User: The target is the bacterial mRNA interferase RelE/StbE: MAYQIAIKKSAIKSLAKIPEPYFSSLKEAIYGLADNPRPIGYKKLKGRDAYRIRVADYRIIYEIEDKILTIEVIAVGHRREIYE

The starting design is an antibody Fv: VH: QVQLVESGGGVVRPGRSLRLSCAASGFTFSDYDMNWVRQAPGKGLEWVAYIGTYLLNTYYRDSVKGRFTISRDDSKNTLYLQMNSLRTEDTAVYYCAREDTYYDESSGLFFDKLVWGLGTTVTVSS VL: DIVMTQSPLSLSVTPGEPASISCRSSQSLPPNVFNNVVDWYLQKPGHSPQLLIYLISNRFSGVPDRFSGSGSGTEYTLKISRVEAEDVGVYYCMQEQYGRRTFGQGTKLEIK

Modelled complex:
Amino acid sequence: MAYQIAIKKSAIKSLAKIPEPYFSSLKEAIYGLADNPRPIGYKKLKGRDAYRIRVADYRIIYEIEDKILTIEVIAVGHRREIYE
Amino acid sequence: QVQLVESGGGVVRPGRSLRLSCAASGFTFSDYDMNWVRQAPGKGLEWVAYIGTYLLNTYYRDSVKGRFTISRDDSKNTLYLQMNSLRTEDTAVYYCAREDTYYDESSGLFFDKLVWGLGTTVTVSS
Amino acid sequence: DIVMTQSPLSLSVTPGEPASISCRSSQSLPPNVFNNVVDWYLQKPGHSPQLLIYLISNRFSGVPDRFSGSGSGTEYTLKISRVEAEDVGVYYCMQEQYGRRTFGQGTKLEIK
């Protein structure tokens, strides 16, 4: 069953700044979460009920709500920036 | 200038195979998600398949899943559609389409615009 | 696959008069950042389809303001306030969910 994806405004603004080819790759990775919210190479974050997947040097931080089949993308950015 | 030129169409009998190609020029092909869309004679548009860039995810319309395979070769700037077990209902003009993604600041949302190729004709008949 | 059903399938309009095309989805289409809920395309005779309206109600760059879109849930509408000769062609609604697309059957608009 496919998940619905919501993206926080701050993550949307971050995505808008990301150049190709990384923007298209990040979009593709976010699409994939709808079919599989825990893809190979995902990681649960310490101290937060959230998950991370990697695309090159970029990270997508997201939360999963399995009961209502919803994913919220809360941050997207370069690994150096997102770990601040 | 952006160009998308399809080739590989032809007339074949049901059950046979064809491989379509789409030659891309005028842009960095590896940056774009790509689609195949078809249009049967005198009929409407019908999306067929999608392929992403980095992760190379693929999606298909239900009626072609398992028979058609979309692929890309970024070193050759070429999109492919391998069509196996062809049926008469697959008869159509096949277009490759580049997926342009825009950010609309007023809504805070992204939207896509398809940029269409010239088309190649596939006829499947007894 | 989500089915998009257009009506009417054919429309003959006197120049200067309004036109309206509806599109119904087989299931509710919630708004989404990457999923175009409903877009409208025009395919003029002998030409490839061109984008008119994106995300239900937004005109693409260069599209005249006589075109407008609306809708929610399962019901969506394209309106042309004053039809002109260059508006002839086939209009398609299209939905997208996570990279998967479905077009309506098309509505052929002709001038009386």
């Amino acid at each position: 069953m496919a998940y619905q994806i919501a993206i926080k405004k701050s993550a949307i603004k971050s995505l808008a700044k990301i150049p190709e080819p990384y923007f298209s790759s990040l979009k593709e990775a976010i699409y994939g979460l709808a079919d599989n919210p825990r893809p190979i190479g995902y990681k649960k974050l310490k101290g937060r009920d959230a998950y991370r997947i990697r695309v090159a040097d970029y990270r997508i931080i997201y939360e999963i709500e399995d009961k209502i089949l919803t994913i919220e993308v809360i941050a997207v950015g370069h690994r150096r920036e997102i770990y601040e | 200038q952006v160009q998308l030129v399809e080739s590989g169409g032809g007339v074949v009998r049901p059950g046979r195979s064809l491989r379509l190609s789409c030659a891309a020029s005028g842009f960095t092909f590896s940056d774009y998600d790509m689609n195949w869309v078809r249009q049967a004679p005198g009929k409407g548009l019908e999306w067929v398949a999608y392929i992403g860039t980095y992760l190379l995810n693929t999606y298909y319309r239900d009626s072609v899943k398992g028979r058609f395979t979309i692929s890309r070769d970024d070193s050759k700037n070429t999109l492919y559609l391998q069509m196996n077990s062809l049926r008469t209902e697959d008869t159509a003009v096949y277009y490759c389409a580049r997926e342009d993604t825009y950010y609309d600041e007023s809504s805070g949302l992204f939207f896509d615009k398809l940029v269409w190729g010239l088309g190649t004709t596939v006829t499947v008949s007894s | 696959d989500i089915v998009m059903t257009q009506s009417p399938l054919s429309l003959s309009v006197t120049p200067g008069e309004p036109a309206s095309i509806s599109c119904r989805s087989s299931q509710s289409l919630p708004p989404n950042v990457f999923n175009n809920v409903v877009d409208w395309y025009l395919q003029k005779p002998g030409h490839s389809p061109q984008l008119l309206i994106y995300l239900i109600s937004n005109r693409f760059s260069g599209v005249p303001d006589r075109f407008s879109g609306s809708g929610s849930g399962t019901e969506y509408t394209l309106k042309i306030s004053r039809v002109e000769a260059e508006d002839v062609g086939v209009y398609y609604c299209m939905q997208e969910q996570y990279g998967r697309r479905t077009f309506g059957q098309g509505t052929k608009l002709e001038i009386k």

How does it sit on the target?

Reply: All structures and binding effects here are computed predictions, not measurements. Binder residues carry HC (heavy chain) or LC (light chain), unprefixed residues are the target's, and numbering is sequential along each chain.

The binder covers a mostly helical surface. The backbone of CDR-H2 hydrogen-bonds to E28, while HC D33, HC E99 and HC D112 form salt bridges with K27. CDR-H3 and CDR-L1 lie over a hydrophobic patch including I7, I12, L15 and F23, and CDR-L3 reaches I5, Y31 and D35.

User: The first trial is HC Y103F + LC G99Y. The tyrosine rests on I12 and A16, and the glycine grazes Y31. Would you expect this to destabilise the complex?

Reply: Yes, it is likely much destabilised, with no reliable pose. Phenylalanine only removes a hydroxyl, so crowding from the new LC ring seems the likelier cause, though neither substitution is isolated.

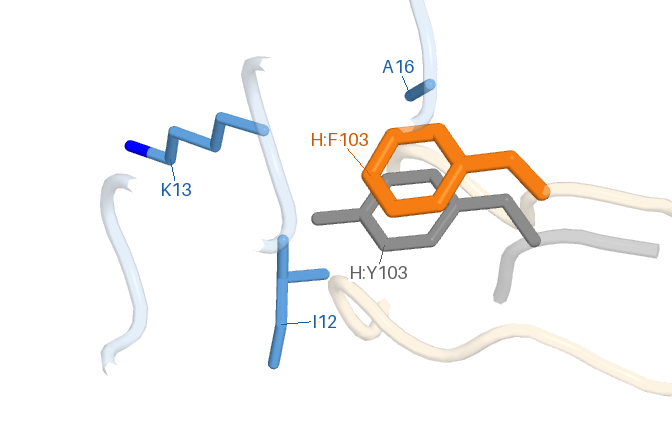
HC Y103F is shown near I12, K13 and A16, with the old side chain gray, the new one orange and target residues blue. Only one of the repeated predictions is pictured each time, with dashes for its possible hydrogen bonds; the text counts only contacts that most of the models share.

User: In HC L56K + LC G99Y, the same glycine changes alongside a leucine whose backbone bonds to E28. Does this gain or lose affinity?

Reply: It is predicted to lose a great deal, and has no convincing pose. Two losses sharing LC G99Y suggest there is little room beside Y31.

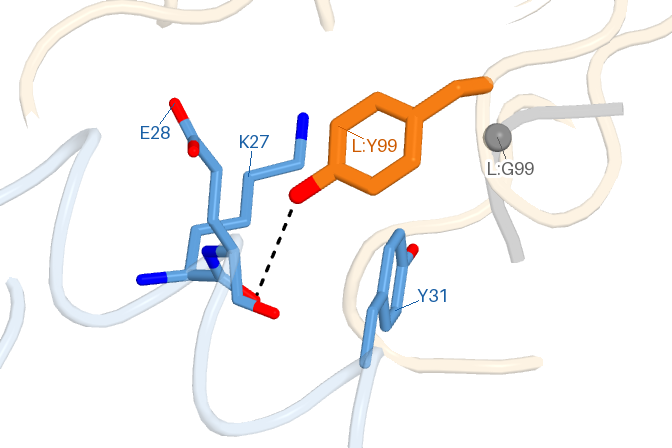
LC G99Y is shown with K27, E28 and Y31.

User: HC D31 lies against E20 and P21 and bonds to S24 through its backbone, while HC G52 brushes E28. Does HC D31Y + HC G52P improve recognition?

Reply: No, predicted recognition worsens sharply, leaving no trustworthy pose. Proline restricts the backbone and may distort the loop around E28, but either substitution could contribute.

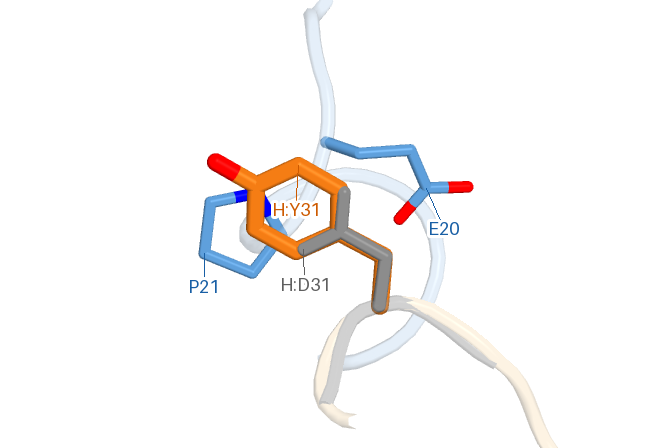
HC D31Y is overlaid on the earlier pose beside E20 and P21.

User: HC Y54 contacts S25, E28 and V55, HC Y103 covers I12 and A16, and LC F34 nestles among I7, L15, K27, I30 and Y31. How would you rate HC Y54P + HC Y103M + LC F34S for affinity?

Reply: Strongly negative, by prediction, with no dependable placement. Removing three aromatic rings probably costs packing, and proline cannot donate a backbone hydrogen bond to E28.

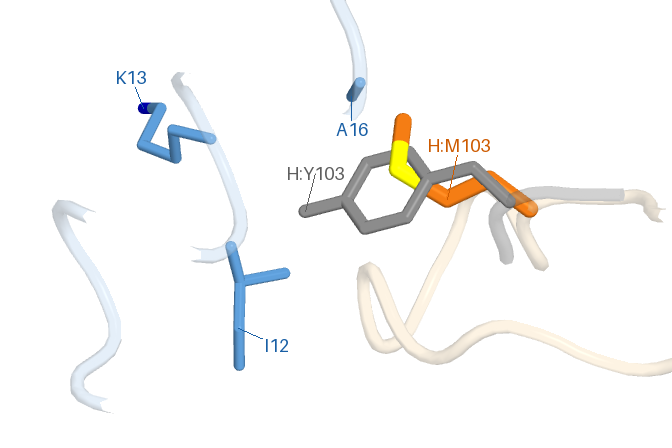
HC Y103M is overlaid on the earlier pose near I12, K13 and A16.

User: HC T53 touches S24 and bonds to E28 through its backbone, and LC V33 sits against I7 and I12. Does HC T53L + LC V33W give better affinity?

Reply: No, predicted affinity is far poorer, and the pose is uncertain. Both side chains grow, so one or both may overfill a snug site.

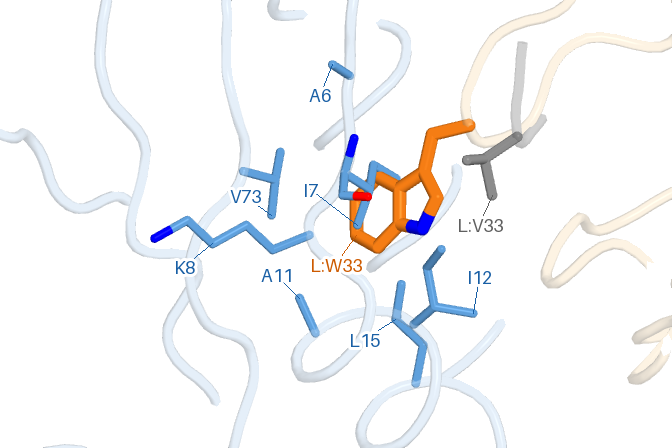
LC V33W is overlaid on the earlier pose near I7, A11, I12 and L15.

User: HC T53S + LC V37I changes that threonine and a valine with no lasting target contact. Would you expect destabilisation?

Reply: No, stability likely stays about the same, so the start remains the working design. HC S53 keeps the E28 bond but leaves S24, and LC F34 loses its backbone bond to Y31. Those two contacts appear dispensable here.

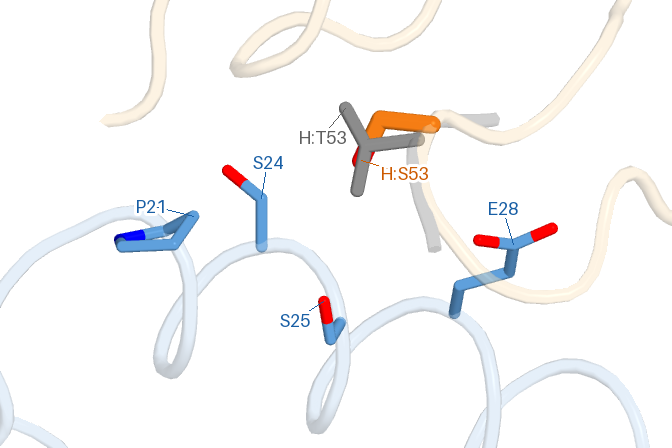
HC T53S is shown with P21, S24, S25 and E28.

User: HC L56 bonds to E28, HC F110 covers L15, A16 and F23, and HC D112 pairs with K27. Does HC L56N + HC F110S + HC D112E gain or lose affinity?

Reply: It loses heavily in the predictions, and no clear pose emerges. Serine probably leaves the hydrophobic patch uncovered, and the longer glutamate may misplace its charge.

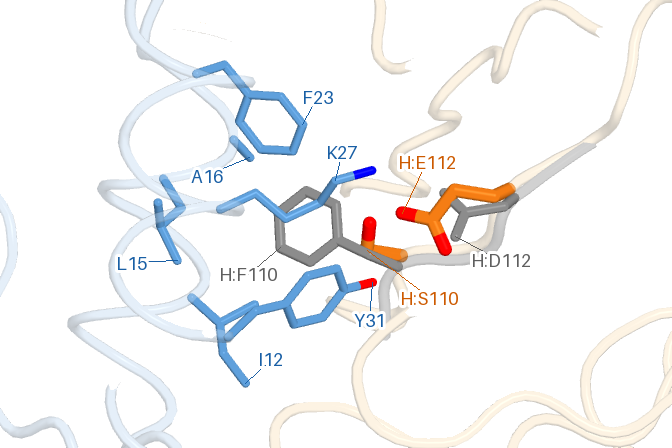
HC F110S + HC D112E is overlaid on the earlier pose near L15, A16, F23 and K27.

User: HC D31 meets E20, P21 and S24, HC L55 contacts E28 and A29, and HC G108 skims I12. Does HC D31Y + HC L55I + HC G108D improve recognition?

Reply: Yes, predicted recognition improves, and this becomes the working design. HC Y31 keeps the aspartate's contacts, HC I55 holds E28 but leaves A29, and HC D108 just reaches K9, I12 and K13. Removing an acid beside E20 and adding one near lysines could both help. The earlier loss involving HC D31Y now points toward HC G52P.

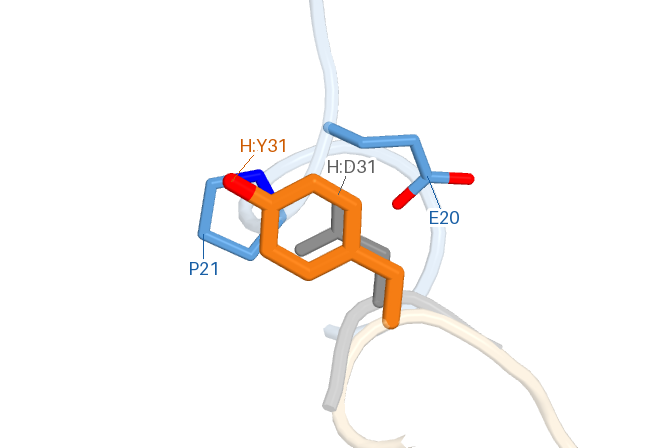
HC D31Y is shown beside E20 and P21.

User: HC G52 brushes E28, HC E99 pairs with K27, and LC Y98 lies on I5, Y31 and A34, bonding to the I5 backbone. Rate HC G52T + HC E99D + LC Y98R for affinity.

Reply: Very negative in the predictions, with no credible pose. Threonine may crowd the E28 loop, aspartate may fall short of K27, and arginine gives up aromatic packing.

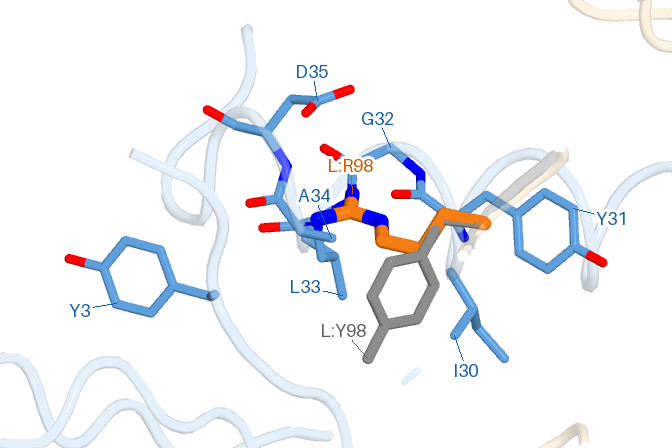
LC Y98R is overlaid on the earlier pose near Y3, Y31, A34 and D35.

User: LC G99 grazes Y31, and LC R100 forms a salt bridge with D35. Does LC G99Y + LC R100Y give better affinity than the working design?

Reply: No, expected affinity is much poorer, and the binder has no clear placement. LC G99Y again accompanies a large loss, perhaps compounded by removing the charge facing D35.

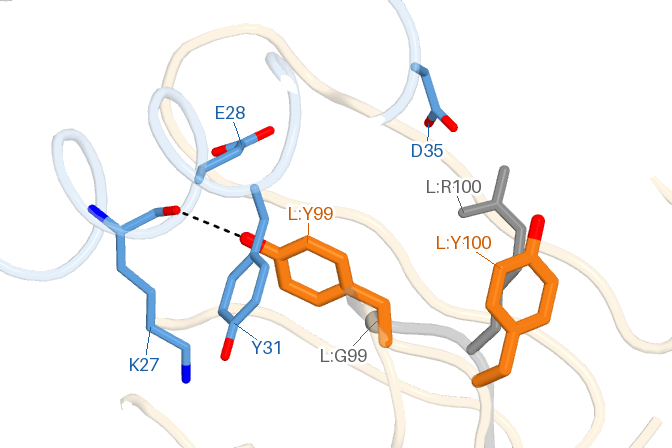
LC G99Y + LC R100Y is shown with K27, E28, Y31 and D35.

User: HC G52L + HC Y103H replaces the glycine beside E28 and the tyrosine on I12 and A16. Would you expect a less stable complex?

Reply: Yes, it is likely far less stable, with no reliable pose. Proline, threonine and leucine at HC position 52 all accompany large losses, suggesting the loop needs glycine's small size or flexibility. Histidine may also suit its nonpolar neighbours poorly.

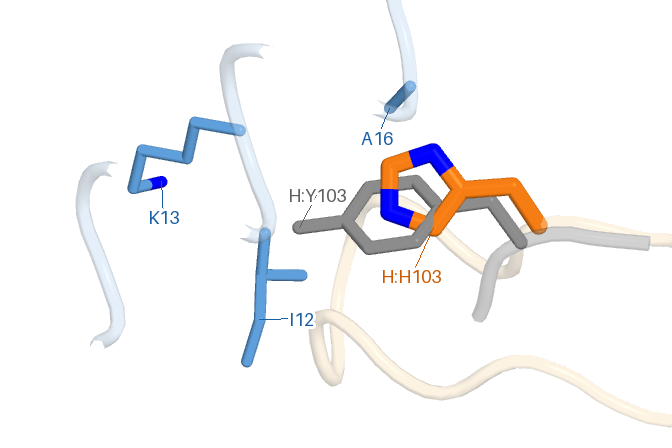
HC Y103H is overlaid on the earlier pose near I12, K13 and A16.

User: HC Y50 leans on Y31, HC Y103 on I12 and A16, and LC F34 on I7, L15, K27, I30 and Y31. Does HC Y50D + HC Y103K + LC F34V gain or lose affinity?

Reply: Neither; predicted affinity is roughly conserved, and the working design stays. The pose differs, however: HC D50 pairs with K13, HC K103 bonds to Q4, and LC V34 only skims I12. New polar contacts may compensate, so this does not show that the original pose tolerates these substitutions.

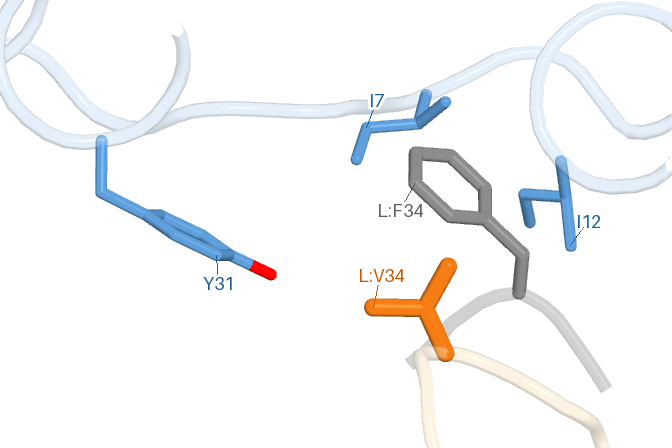
LC F34V is shown near I7, I12 and Y31, with the old binder overlaid on the new pose.

User: HC D33 now only brushes K27, and LC F34 still sits among I7, L15, K27, I30 and Y31. Does HC D33N + LC F34L improve recognition?

Reply: Yes, modelled recognition improves greatly, and both are carried forward. HC N33 lightly meets S24 and E28, while LC L34 fits against I7, I30 and Y31, with a backbone bond to Y31. HC Y54 gains a hydrogen bond to the A56 backbone, and HC Y50 leaves Y31. Asparagine plausibly relieves repulsion from E28, and leucine may seat the loop better while staying hydrophobic. Their shares cannot be separated.

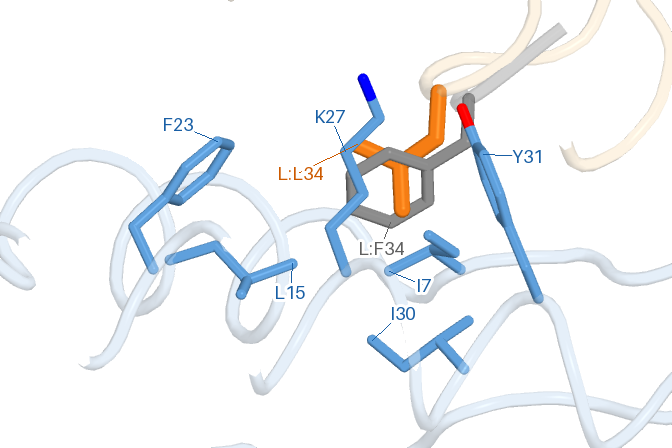
LC F34L is shown among I7, L15, F23, K27, I30 and Y31.

User: HC T53 now hydrogen-bonds to S25, HC I55 rests on E28 and A29, and both backbones bond to E28. Rate HC T53S + HC I55L for affinity.

Reply: Positive, by prediction, making this the working design. The S25 bond goes, the other contacts persist, and LC E96 gains packing against Y31. These contacts do not clearly explain the gain. HC T53S was earlier part of a neutral pair and HC L55I part of a gain, so context may matter.

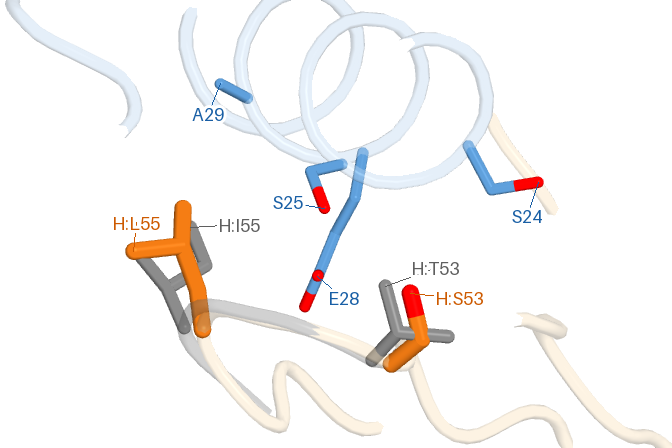
HC T53S + HC I55L is shown with S24, S25, E28 and A29.

User: HC S53 bonds to E28 through its backbone, and HC D108 now forms salt bridges with K9 and K13. Does HC S53G + HC D108G give better affinity?

Reply: No, predicted affinity is about equal, so neither is kept. HC G53 retains the E28 bond, while HC G108 loses both bridges and just grazes I12. The bridges may add little, perhaps because water competes for those charges.

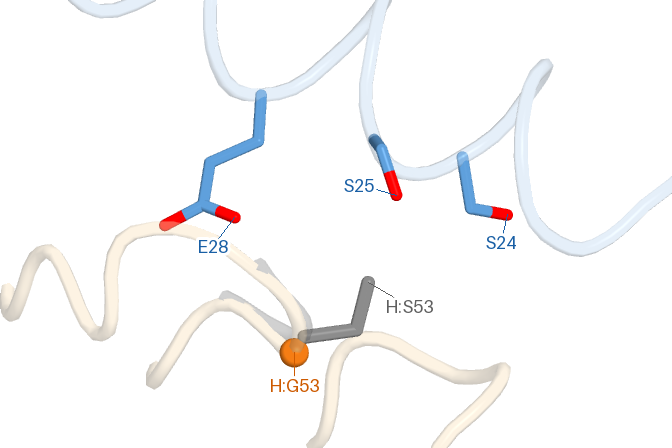
HC S53G is shown with S24, S25 and E28.

User: The backbones of HC L56 and HC N57 bond to E28, and the asparagine also presses against it. Would you expect HC L56I + HC N57P to destabilise the complex?

Reply: Yes, it is likely severely destabilised. HC I56 keeps its bond, but HC P57 only rests against E28. HC L55 loses its packing on E28 and A29, and HC Y54 its bond to A56. Proline lacks an amide hydrogen and probably also bends the loop out of place.

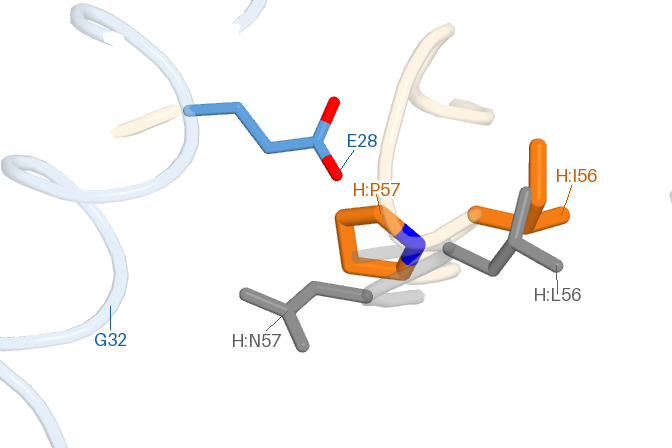
HC L56I + HC N57P is shown with E28 and G32.

User: Which design is best overall?

Reply: The one carrying HC D31Y + HC D33N + HC T53S + HC G108D + LC F34L, which is predicted to bind far better than the start, with a confidently modelled interface.

Its sequence is: VH: QVQLVESGGGVVRPGRSLRLSCAASGFTFSYYNMNWVRQAPGKGLEWVAYIGSYLLNTYYRDSVKGRFTISRDDSKNTLYLQMNSLRTEDTAVYYCAREDTYYDESSDLFFDKLVWGLGTTVTVSS VL: DIVMTQSPLSLSVTPGEPASISCRSSQSLPPNVLNNVVDWYLQKPGHSPQLLIYLISNRFSGVPDRFSGSGSGTEYTLKISRVEAEDVGVYYCMQEQYGRRTFGQGTKLEIK

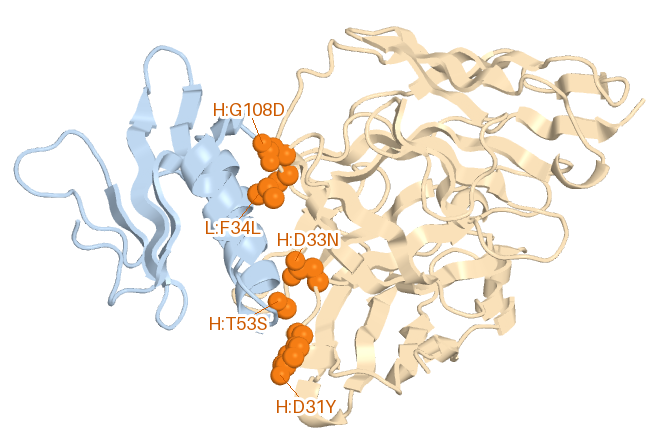
The final complex is shown with the target pale blue, the binder pale orange and side chains that differ from the start as orange spheres.

User: What does this target want from a binder?

Reply: The predictions favor backbone hydrogen bonds to E28 from HC positions 53 to 57, supported by HC G52 and a small residue at HC position 53. Neighbouring K27 takes the acids HC E99 and HC D112, while the best design has neutral HC N33 near E28 and HC Y31 near E20. The acid at HC position 108 appears optional.

They also favor fitted hydrophobic groups: HC F110 on L15, A16 and F23, HC Y103 on A16, LC V33 on I12, and LC L34 on I7, I30 and Y31. LC Y98 adds a ring and hydrogen bonds along Q4 and I5, and LC R100 supplies a positive charge for D35.

Although substitutions always come in combination here, the predictions argue against proline in the E28 loop, bulk at HC G52, LC V33 or LC G99, and serine in place of the central hydrophobic side chains.